A binder for this site on a translation initiation factor from the Bacteroidota/Chlorobiota group faced a mixed chemical problem. The surface combined long, positively charged lysine and arginine side chains with a glycine-rich stretch of backbone and a few hydrophobic groups. Covering such a surface strips water from polar atoms, a cost that close packing, hydrogen bonds and ion pairs must repay.

The target sequence was: MPGLEDLSKLLGSDTKKQPTPEKKRGYDGQIMVIKVRTEKRRGKPVTIAWGFQSKPAELAELLALCKRMLGSGGHVTDNALEFQGDHVQRVKELIRSQGYAVQK

The starting design, a minibinder of 86 residues, was: SLSEYQKENLEENIEGLKDYDEEISERLQEKYEKIKGFEPSESYYEFVDKVGDVAWEIWTSEDGEEEAKKYLEEAEELYKKILEEN

Folding the sequences together gives this model.
């Protein structure tokens, strides 16, 4: 597969993320670990990442990235990201790749 | 083309729309089948995003029907743009 550098690999750990080099995204001077869980709404799974203390623009950027990589809908509610579908592990990986500390 | 993970989620979103409106689901499935093998472009990713937004409004909002219709119209316009690009 010569196309291993496809968009799904853009989140590789070797890639230098020029826009946000800080490791403490989502936290303002305190050590907080982002948590990810699933729940059912109207019979369909929803994945929730919560515990952010980020500025609204930072959350919007993270939401857009995750929606694209998951291929699913989503929304920001307060300081949580909510996604249609059951994506706990993939969401943890995506959020971790953006420099956040994530449970597990 | 889209990754297998993205395809599976998109297909699940379209199939799930049958619970809301079978005609909407069938229209989106028909369009998806025509572009399924295309190389992803920005318009293609936007199409995927808008289909996800339709599903989001329907499953998480009691009165998301109007917003879902708006996103559906946007998705259909993106489909036309994808066809023009290929």
């Amino acid at each position: 597969m010569p196309g291993l550098e496809d968009l799904s690999k853009l989140l590789g750990s070797d890639t230098k993320k020029q826009p946000t080099p800080e490791k403490k995204r989502g936290y303002d001077g305190q050590i907080m670990v982002i948590k990810v869980r699933t729940e059912k709404r109207r019979g369909k799974p929803v994945t929730i990442a919560w515990g952010f203390q980020s500025k609204p623009a930072e959350l919007a950027e993270l939401l857009a990235l995750c929606k694209r990589m998951l291929g699913s809908g989503g929304h920001v509610t307060d300081n949580a990201l909510e996604f249609q579908g059951d994506h706990v592990q993939r969401v943890k990986e995506l959020i971790r790749s953006q420099g956040y500390a994530v449970q597990k | 083309s889209l990754s297998e993970y993205q395809k599976e989620n998109l297909e699940e979103n379209i199939e799930g729309l049958k619970d809301y409106d079978e005609e909407i689901s069938e229209r989106l499935q028909e369009k998806y089948e025509k572009i399924k093998g295309f190389e992803p472009s920005e318009s293609y990713y936007e199409f995927v995003d808008k289909v996800g937004d339709v599903a989001w409004e329907i499953w998480t909002s009691e009165d998301g029907e109007e917003e879902a219709k708006k996103y559906l119209e946007e998705a259909e316009e993106l489909y036309k743009k994808i066809l023009e690009e290929n």

All structures and binding outcomes described here were predicted by computation, and none was measured in an experiment. Each mutant was made from the best design so far, called the working design, and compared with it.

## Mutant 1: Y5W

The Y5W substitution was made in the binder's first helix, and the predicted outcome was a decline in binding. Tyr5 had rested against target Leu70, His87 and Arg90 and hydrogen-bonded to His87. The mutant could not be placed reliably on the target, perhaps because tryptophan is bulkier and lacks the hydroxyl. Tyrosine was kept.

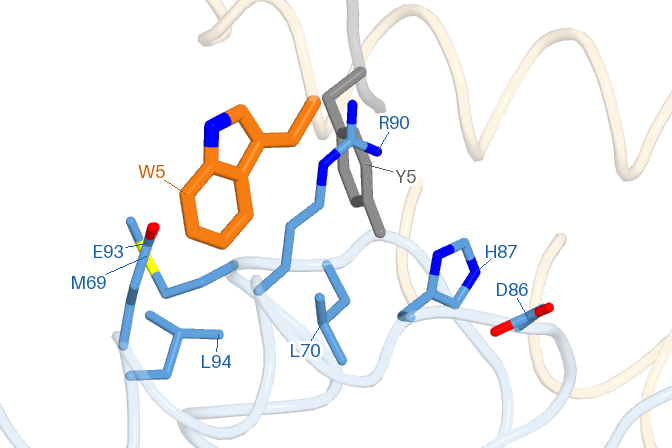
Y5W is shown with the old side chain in gray, the new one in orange, and target residues including Leu70, His87 and Arg90 in blue. Each close-up shows one of several predicted models, with close polar atoms joined by dashes; some don't hold up in repeat predictions, and the text doesn't count them.

## Mutant 2: E62D

Compared with the working design, E62D ranked about equally for predicted binding. In a binder loop, Glu62 had only grazed target Arg42, whereas the shorter aspartate formed a salt bridge with it. Ion pairs open to water often yield little net energy, which may explain the tie. The substitution was not adopted.

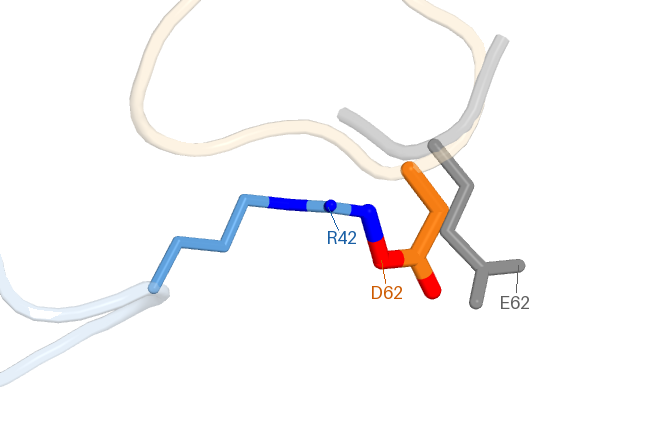
E62D is shown beside target Arg42.

## Mutant 3: W56F

W56F was computed to be a probable improvement. Trp56, in the binder's third helix, had lain across target Val46, Gly73, Gly74, His75, Glu82, Phe83 and Gln84, and phenylalanine covered the same residues. Elsewhere, binder Asp53 gained a hydrogen bond to the backbone of target Gly74, while binder Asp19 lost its salt bridge to target Lys44. The smaller ring may have let the helix settle better against the target's strands. This mutant became the working design.

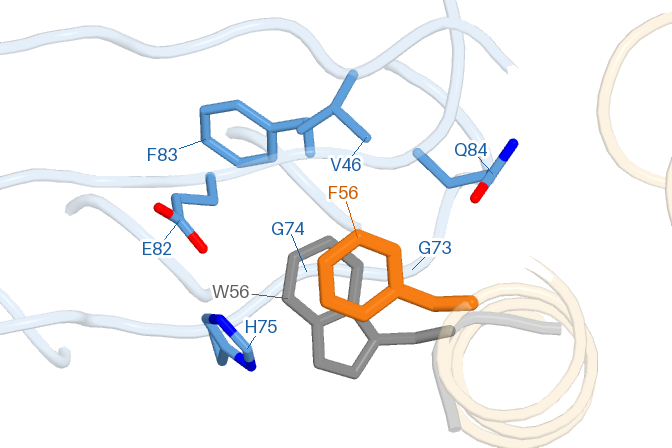
W56F is shown among target Val46, Gly73, Gly74, His75, Glu82, Phe83 and Gln84.

## Mutant 4: Y5W

For Y5W, now in the presence of Phe56, binding was expected to be weaker than the working design's. Replacing the tyrosine that met target Leu70, His87 and Arg90 again left the binding geometry uncertain. The penalty thus appeared with either ring at binder position 56, and Tyr5 stayed.

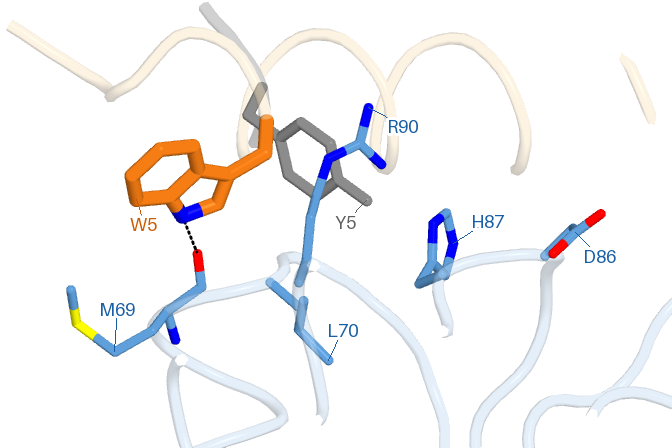
Y5W is shown near target Met69, Leu70, Asp86, His87 and Arg90.

## Mutant 5: Q6E

Following Q6E, the binder was predicted to hold the target less tightly. Gln6, in the first helix, had hydrogen-bonded to the backbone of target Arg68 and touched target Gly71. No dependable arrangement emerged for the mutant, which was discarded. Glutamate has much the same shape as glutamine but cannot donate a hydrogen bond when ionized, so it may have been a poor partner for a backbone carbonyl.

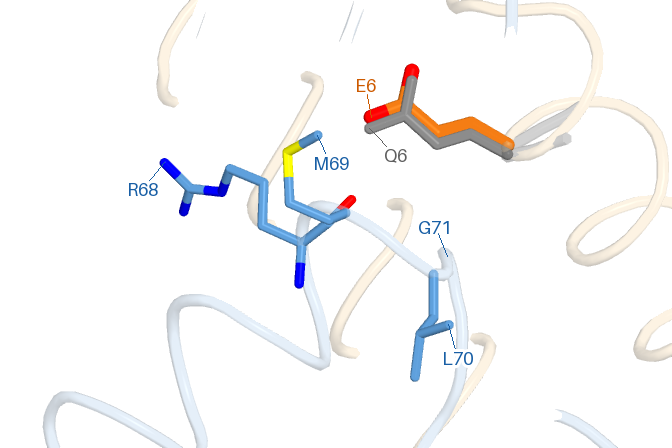
Q6E is shown alongside target Arg68, Met69, Leu70 and Gly71.

## Mutant 6: T60W

T60W was introduced into the third helix, and modelled binding declined. Binder Thr60 had leaned against target Arg41, but with tryptophan the binder's position became doubtful. The large indole plausibly needed more room than this spot offered. Threonine was retained.

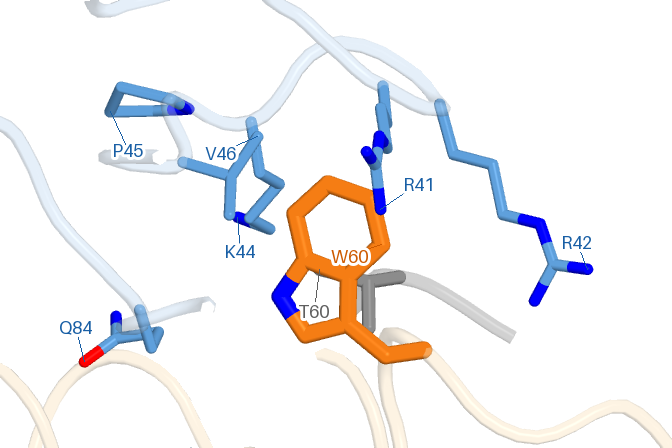
T60W is shown with target residues including Arg41, Arg42, Lys44 and Val46.

## Mutant 7: F56R

Set against the working design, F56R ranked far lower for predicted binding. Binder Phe56 had covered the broad target patch around Val46, Gly74 and Phe83, and the arginine mutant gave no trustworthy complex. Since both phenylalanine and tryptophan had packed there, the patch probably suited a flat aromatic ring better than a flexible, charged chain. Phe56 remained.

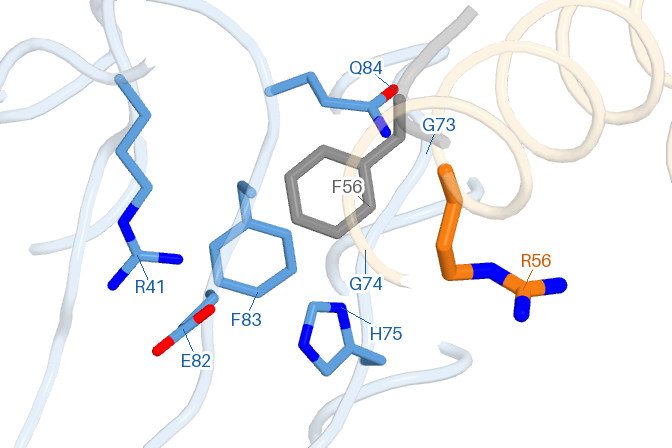
F56R is shown with target residues including Arg41, Gly74, His75, Glu82 and Phe83.

## Mutant 8: G52S

G52S was, by prediction, a probable impairment. Gly52, in the binder's third helix, had just brushed target Ser72 and Gly73, and the serine mutant could not be positioned with confidence. Although glycine usually destabilizes a helix, its lack of a side chain may here have allowed a close approach to the target loop. It was left in place.

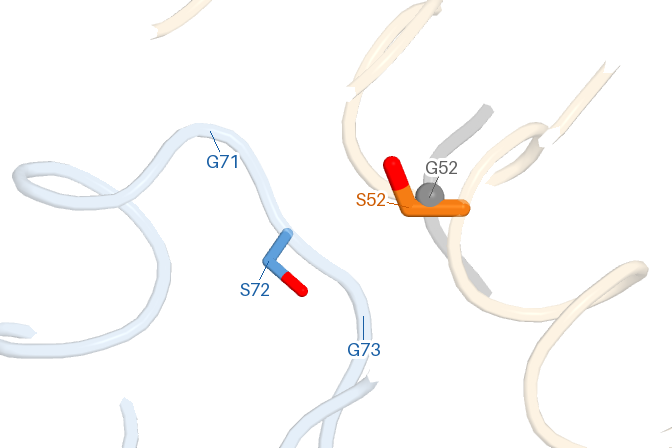
G52S is shown opposite target Gly71, Ser72 and Gly73.

## Mutant 9: E42T

For E42T, the expectation was weaker binding than that of the working design. Glu42, in the binder's third helix, had formed a salt bridge with target Arg68, whereas the short, neutral threonine made no lasting contact. Binder Asn9 gained packing against target Leu70, but this apparently did not make up for the lost ion pair. Glu42 was kept.

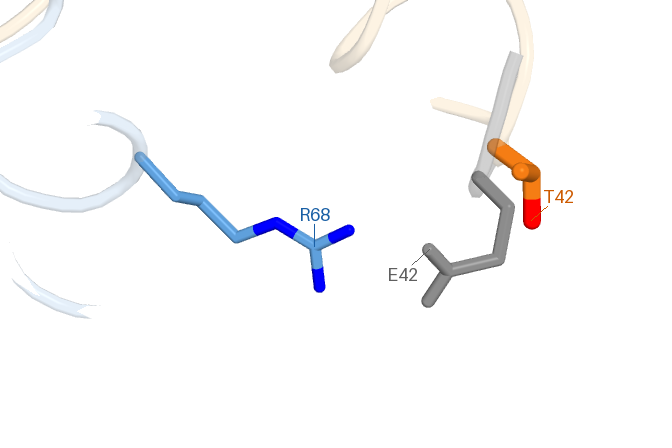
E42T is shown with target Arg68.

## Mutant 10: G37N

After G37N, the binder was predicted to bind about as tightly as before. Neither glycine nor asparagine at this binder loop position engaged the target consistently, which was the likely reason. The working design was unchanged.

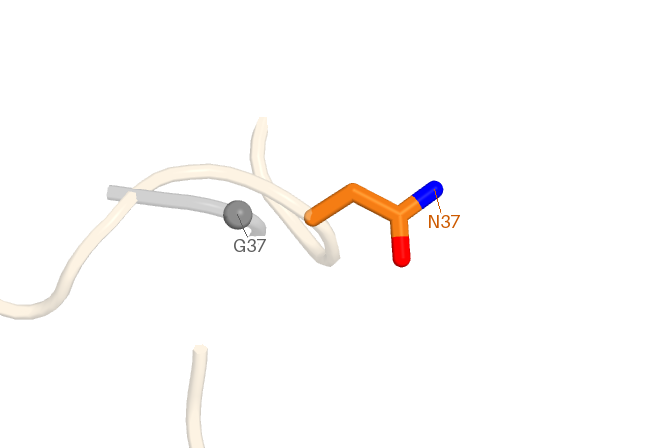
G37N is shown with no target residue close enough to be drawn.

## Mutant 11: N9Y

The N9Y substitution was made in the first helix, and the computed result was a steep decline in binding. Binder Asn9 had hydrogen-bonded to the backbone of target Leu70. A compact amide can reach backbone in a space too tight for a phenol ring, which may be why the mutant had no well-defined placement. It was set aside.

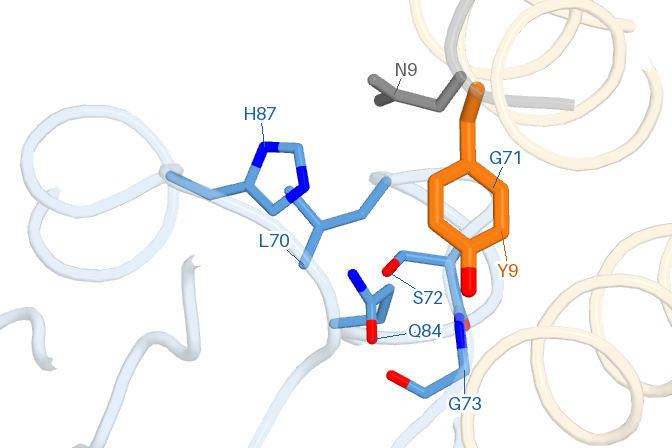
N9Y is shown near target Leu70, Gly71, Gln84 and His87, with the mutant laid onto the earlier design's pose.

## Mutant 12: W59Y

Relative to the working design, W59Y ranked higher for predicted binding. Trp59, in the binder's third helix, had packed against target Lys44 and Gln84. Tyrosine preserved these contacts and added a hydrogen bond from its own backbone to target Arg42. Binder Tyr20 also came to rest on target Lys44, although binder Phe56 lost touch with target Phe83. The smaller ring may have permitted a favorable shift in how the helix sat. W59Y was carried forward with W56F.

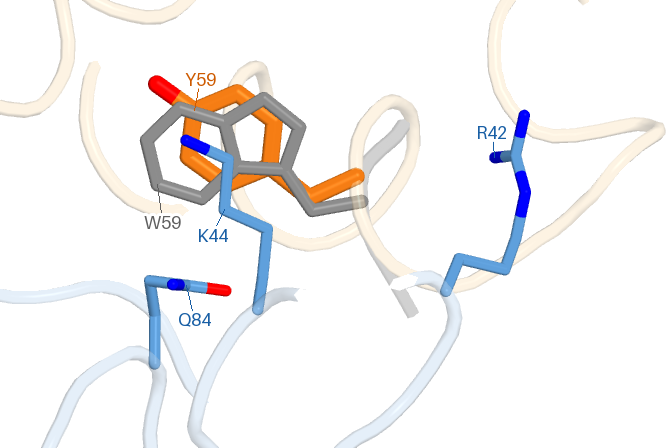
W59Y is shown with target Arg42, Lys44 and Gln84, the old binder being laid onto the new pose.

## Mutant 13: D53H

D53H was modelled as a probable impairment. Asp53, in the binder's third helix, had made a salt bridge with target Lys67 and a hydrogen bond to the backbone of target Gly74. Histidine hydrogen-bonded to both and packed against target Gly73 and Gly74, while binder Asp49 took up a salt bridge with Lys67. The negative charge at position 53 seemed to be worth more than these gains, and aspartate was retained.

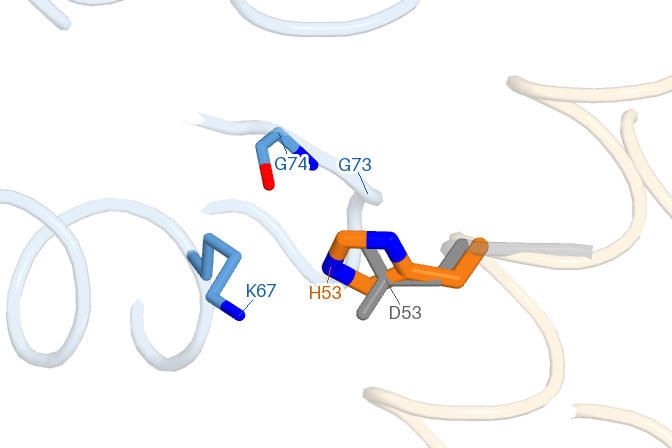
D53H is shown beside target Lys67, Gly73 and Gly74.

## Mutant 14: Y5L

For Y5L, binding was expected to be much weaker than the working design's. Leucine still met target Leu70 and Arg90, but lost both the packing and the hydrogen bond that binder Tyr5 had made with target His87. Together with the tryptophan mutants, this suggested that the site favored tyrosine's particular reach and hydroxyl over hydrophobicity alone. The mutant was dropped.

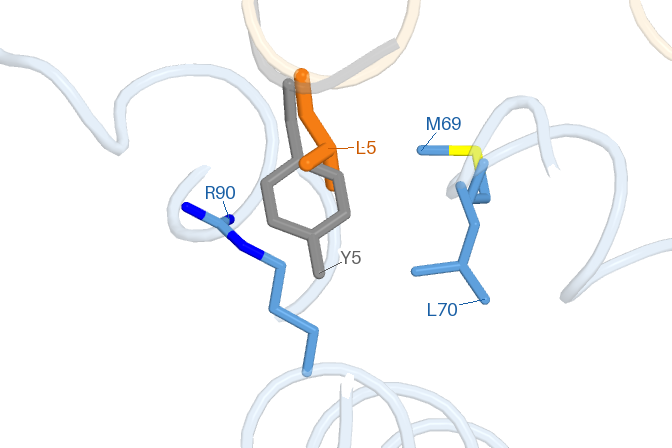
Y5L is shown with target Met69, Leu70 and Arg90, the old binder being superimposed on the new pose.

## Mutant 15: E62W

Following E62W, the binder was predicted to bind far less tightly. Both glutamate and tryptophan at this loop position made only glancing contact with target Arg42, so the contacts did not explain the loss. Glu62 stayed.

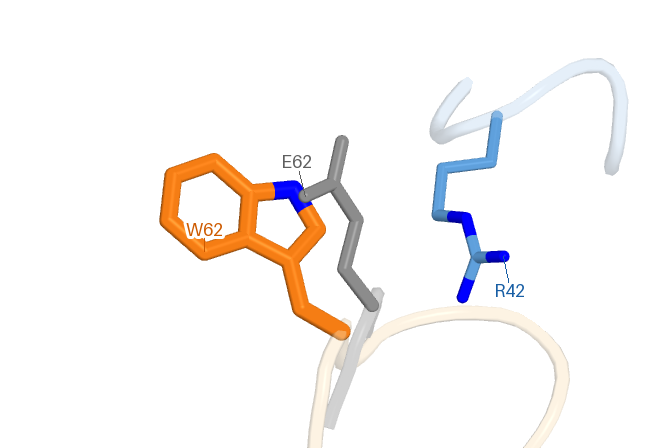
E62W is shown near target Arg42.

## Mutant 16: Y59Q

Y59Q was introduced, and the predicted outcome was a decline in binding. Glutamine still lay against target Lys44, but it exchanged packing on target Gln84 for a hydrogen bond, and the bond from the binder's backbone to target Arg42 disappeared. With tyrosine ahead of both glutamine and tryptophan, a medium-sized ring appeared to fit best. Tyr59 was kept.

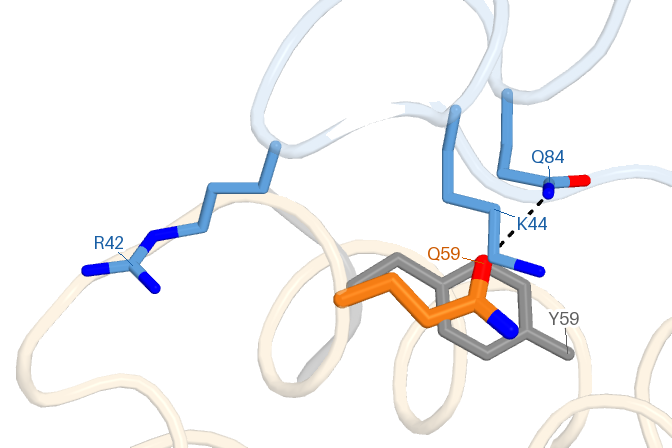
Y59Q is shown among target Arg42, Lys44 and Gln84.

## Mutant 17: V48A

Compared with the working design, V48A ranked far lower for computed binding. Val48, in the binder's third helix, had pressed against target Gly71, which alanine scarcely reached. Because glycine offers no side chain, the binder probably had to supply the bulk that closed this gap. Valine remained.

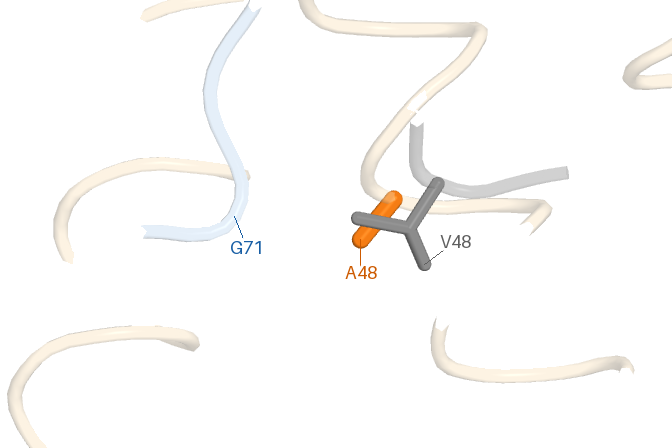
V48A is shown opposite target Gly71.

## Mutant 18: D49S

D49S was computed to be a probable improvement, and a large one. Asp49, in the binder's third helix, had paired with target Lys67 in the starting design, but by now only skimmed that residue and target Arg68. Serine packed against Lys67, and binder Phe56 regained contact with target Phe83. With binder Asp53 already pairing with the lysine, another carboxylate may have been shedding water for little return. D49S joined the working design.

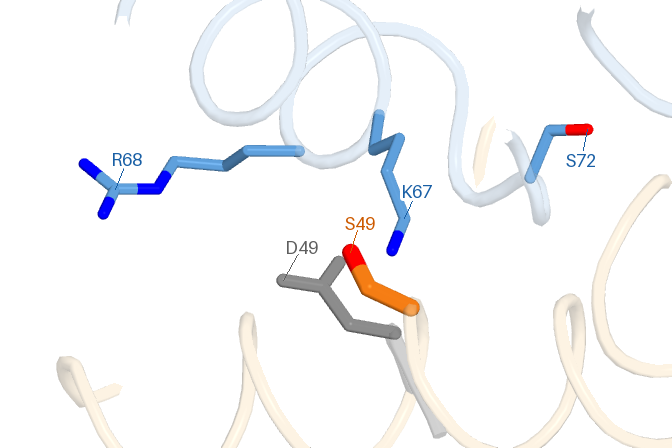
D49S is shown with target Lys67, Arg68 and Ser72.

## Mutant 19: D53Y

For D53Y, binding was expected to be far weaker than the working design's. Tyrosine packed along target Lys67, Gly73, Gly74 and His75 and hydrogen-bonded to Lys67 and the Gly74 backbone, but the salt bridge was gone. Binder Asn9 gained a hydrogen bond to the backbone of target Gly71, while binder Gln6 and Ser49 lost their packing on target Gly71 and Lys67, respectively. As with histidine, broader contact apparently could not replace the charge, and Asp53 was retained.

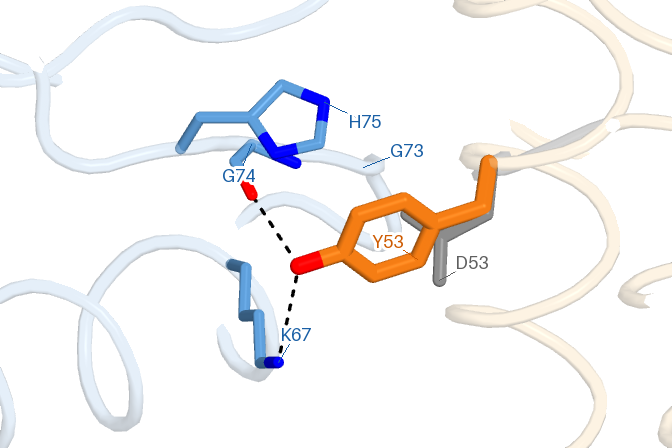
D53Y is shown with target Lys67, Gly73, Gly74 and His75, the old binder being overlaid on the new pose.

## What the target favored

The best design overall was W56F+W59Y+D49S, whose predicted binding was far better than the starting design's and whose interface was modelled with confidence.

Its sequence was: SLSEYQKENLEENIEGLKDYDEEISERLQEKYEKIKGFEPSESYYEFVSKVGDVAFEIYTSEDGEEEAKKYLEEAEELYKKILEEN

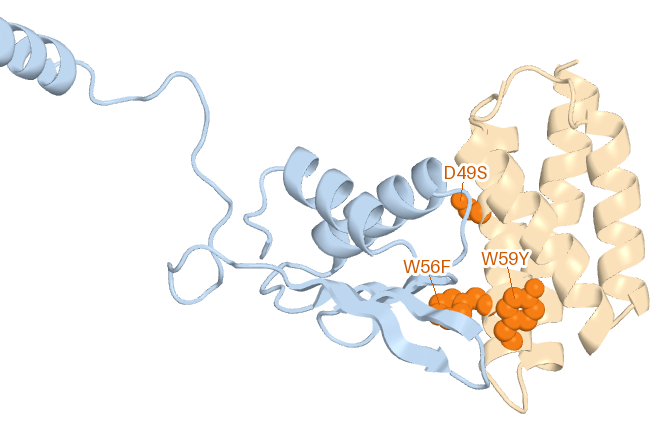
The whole final complex is shown with the target in pale blue, the binder in pale orange, and the side chains of W56F+W59Y+D49S as orange spheres.

The predictions favored an interface carried by the binder's first and third helices, with aromatic rings matched in size to their sites. These were phenylalanine at position 56 over the target's strands, tyrosine at 59 against target Lys44 and Gln84, and tyrosine at 5 reaching target His87. Along the target backbone from Arg68 to Gly73, they favored the amides of binder Gln6 and Asn9, the bulk of valine at 48, and glycine at 52. Acidic side chains were preferred at binder positions 42 and 53, paired with target Arg68 and Lys67, respectively, whereas a small, neutral serine was preferred at 49.

The predictions argued against larger side chains at binder positions 9, 52 and 60, tryptophan at 5 or 62, glutamate at 6 and arginine at 56. They also disfavored removing the ring at 5 or 59, trimming Val48, or giving up the charge at 42 or 53, even when a replacement at 53 touched more of the target.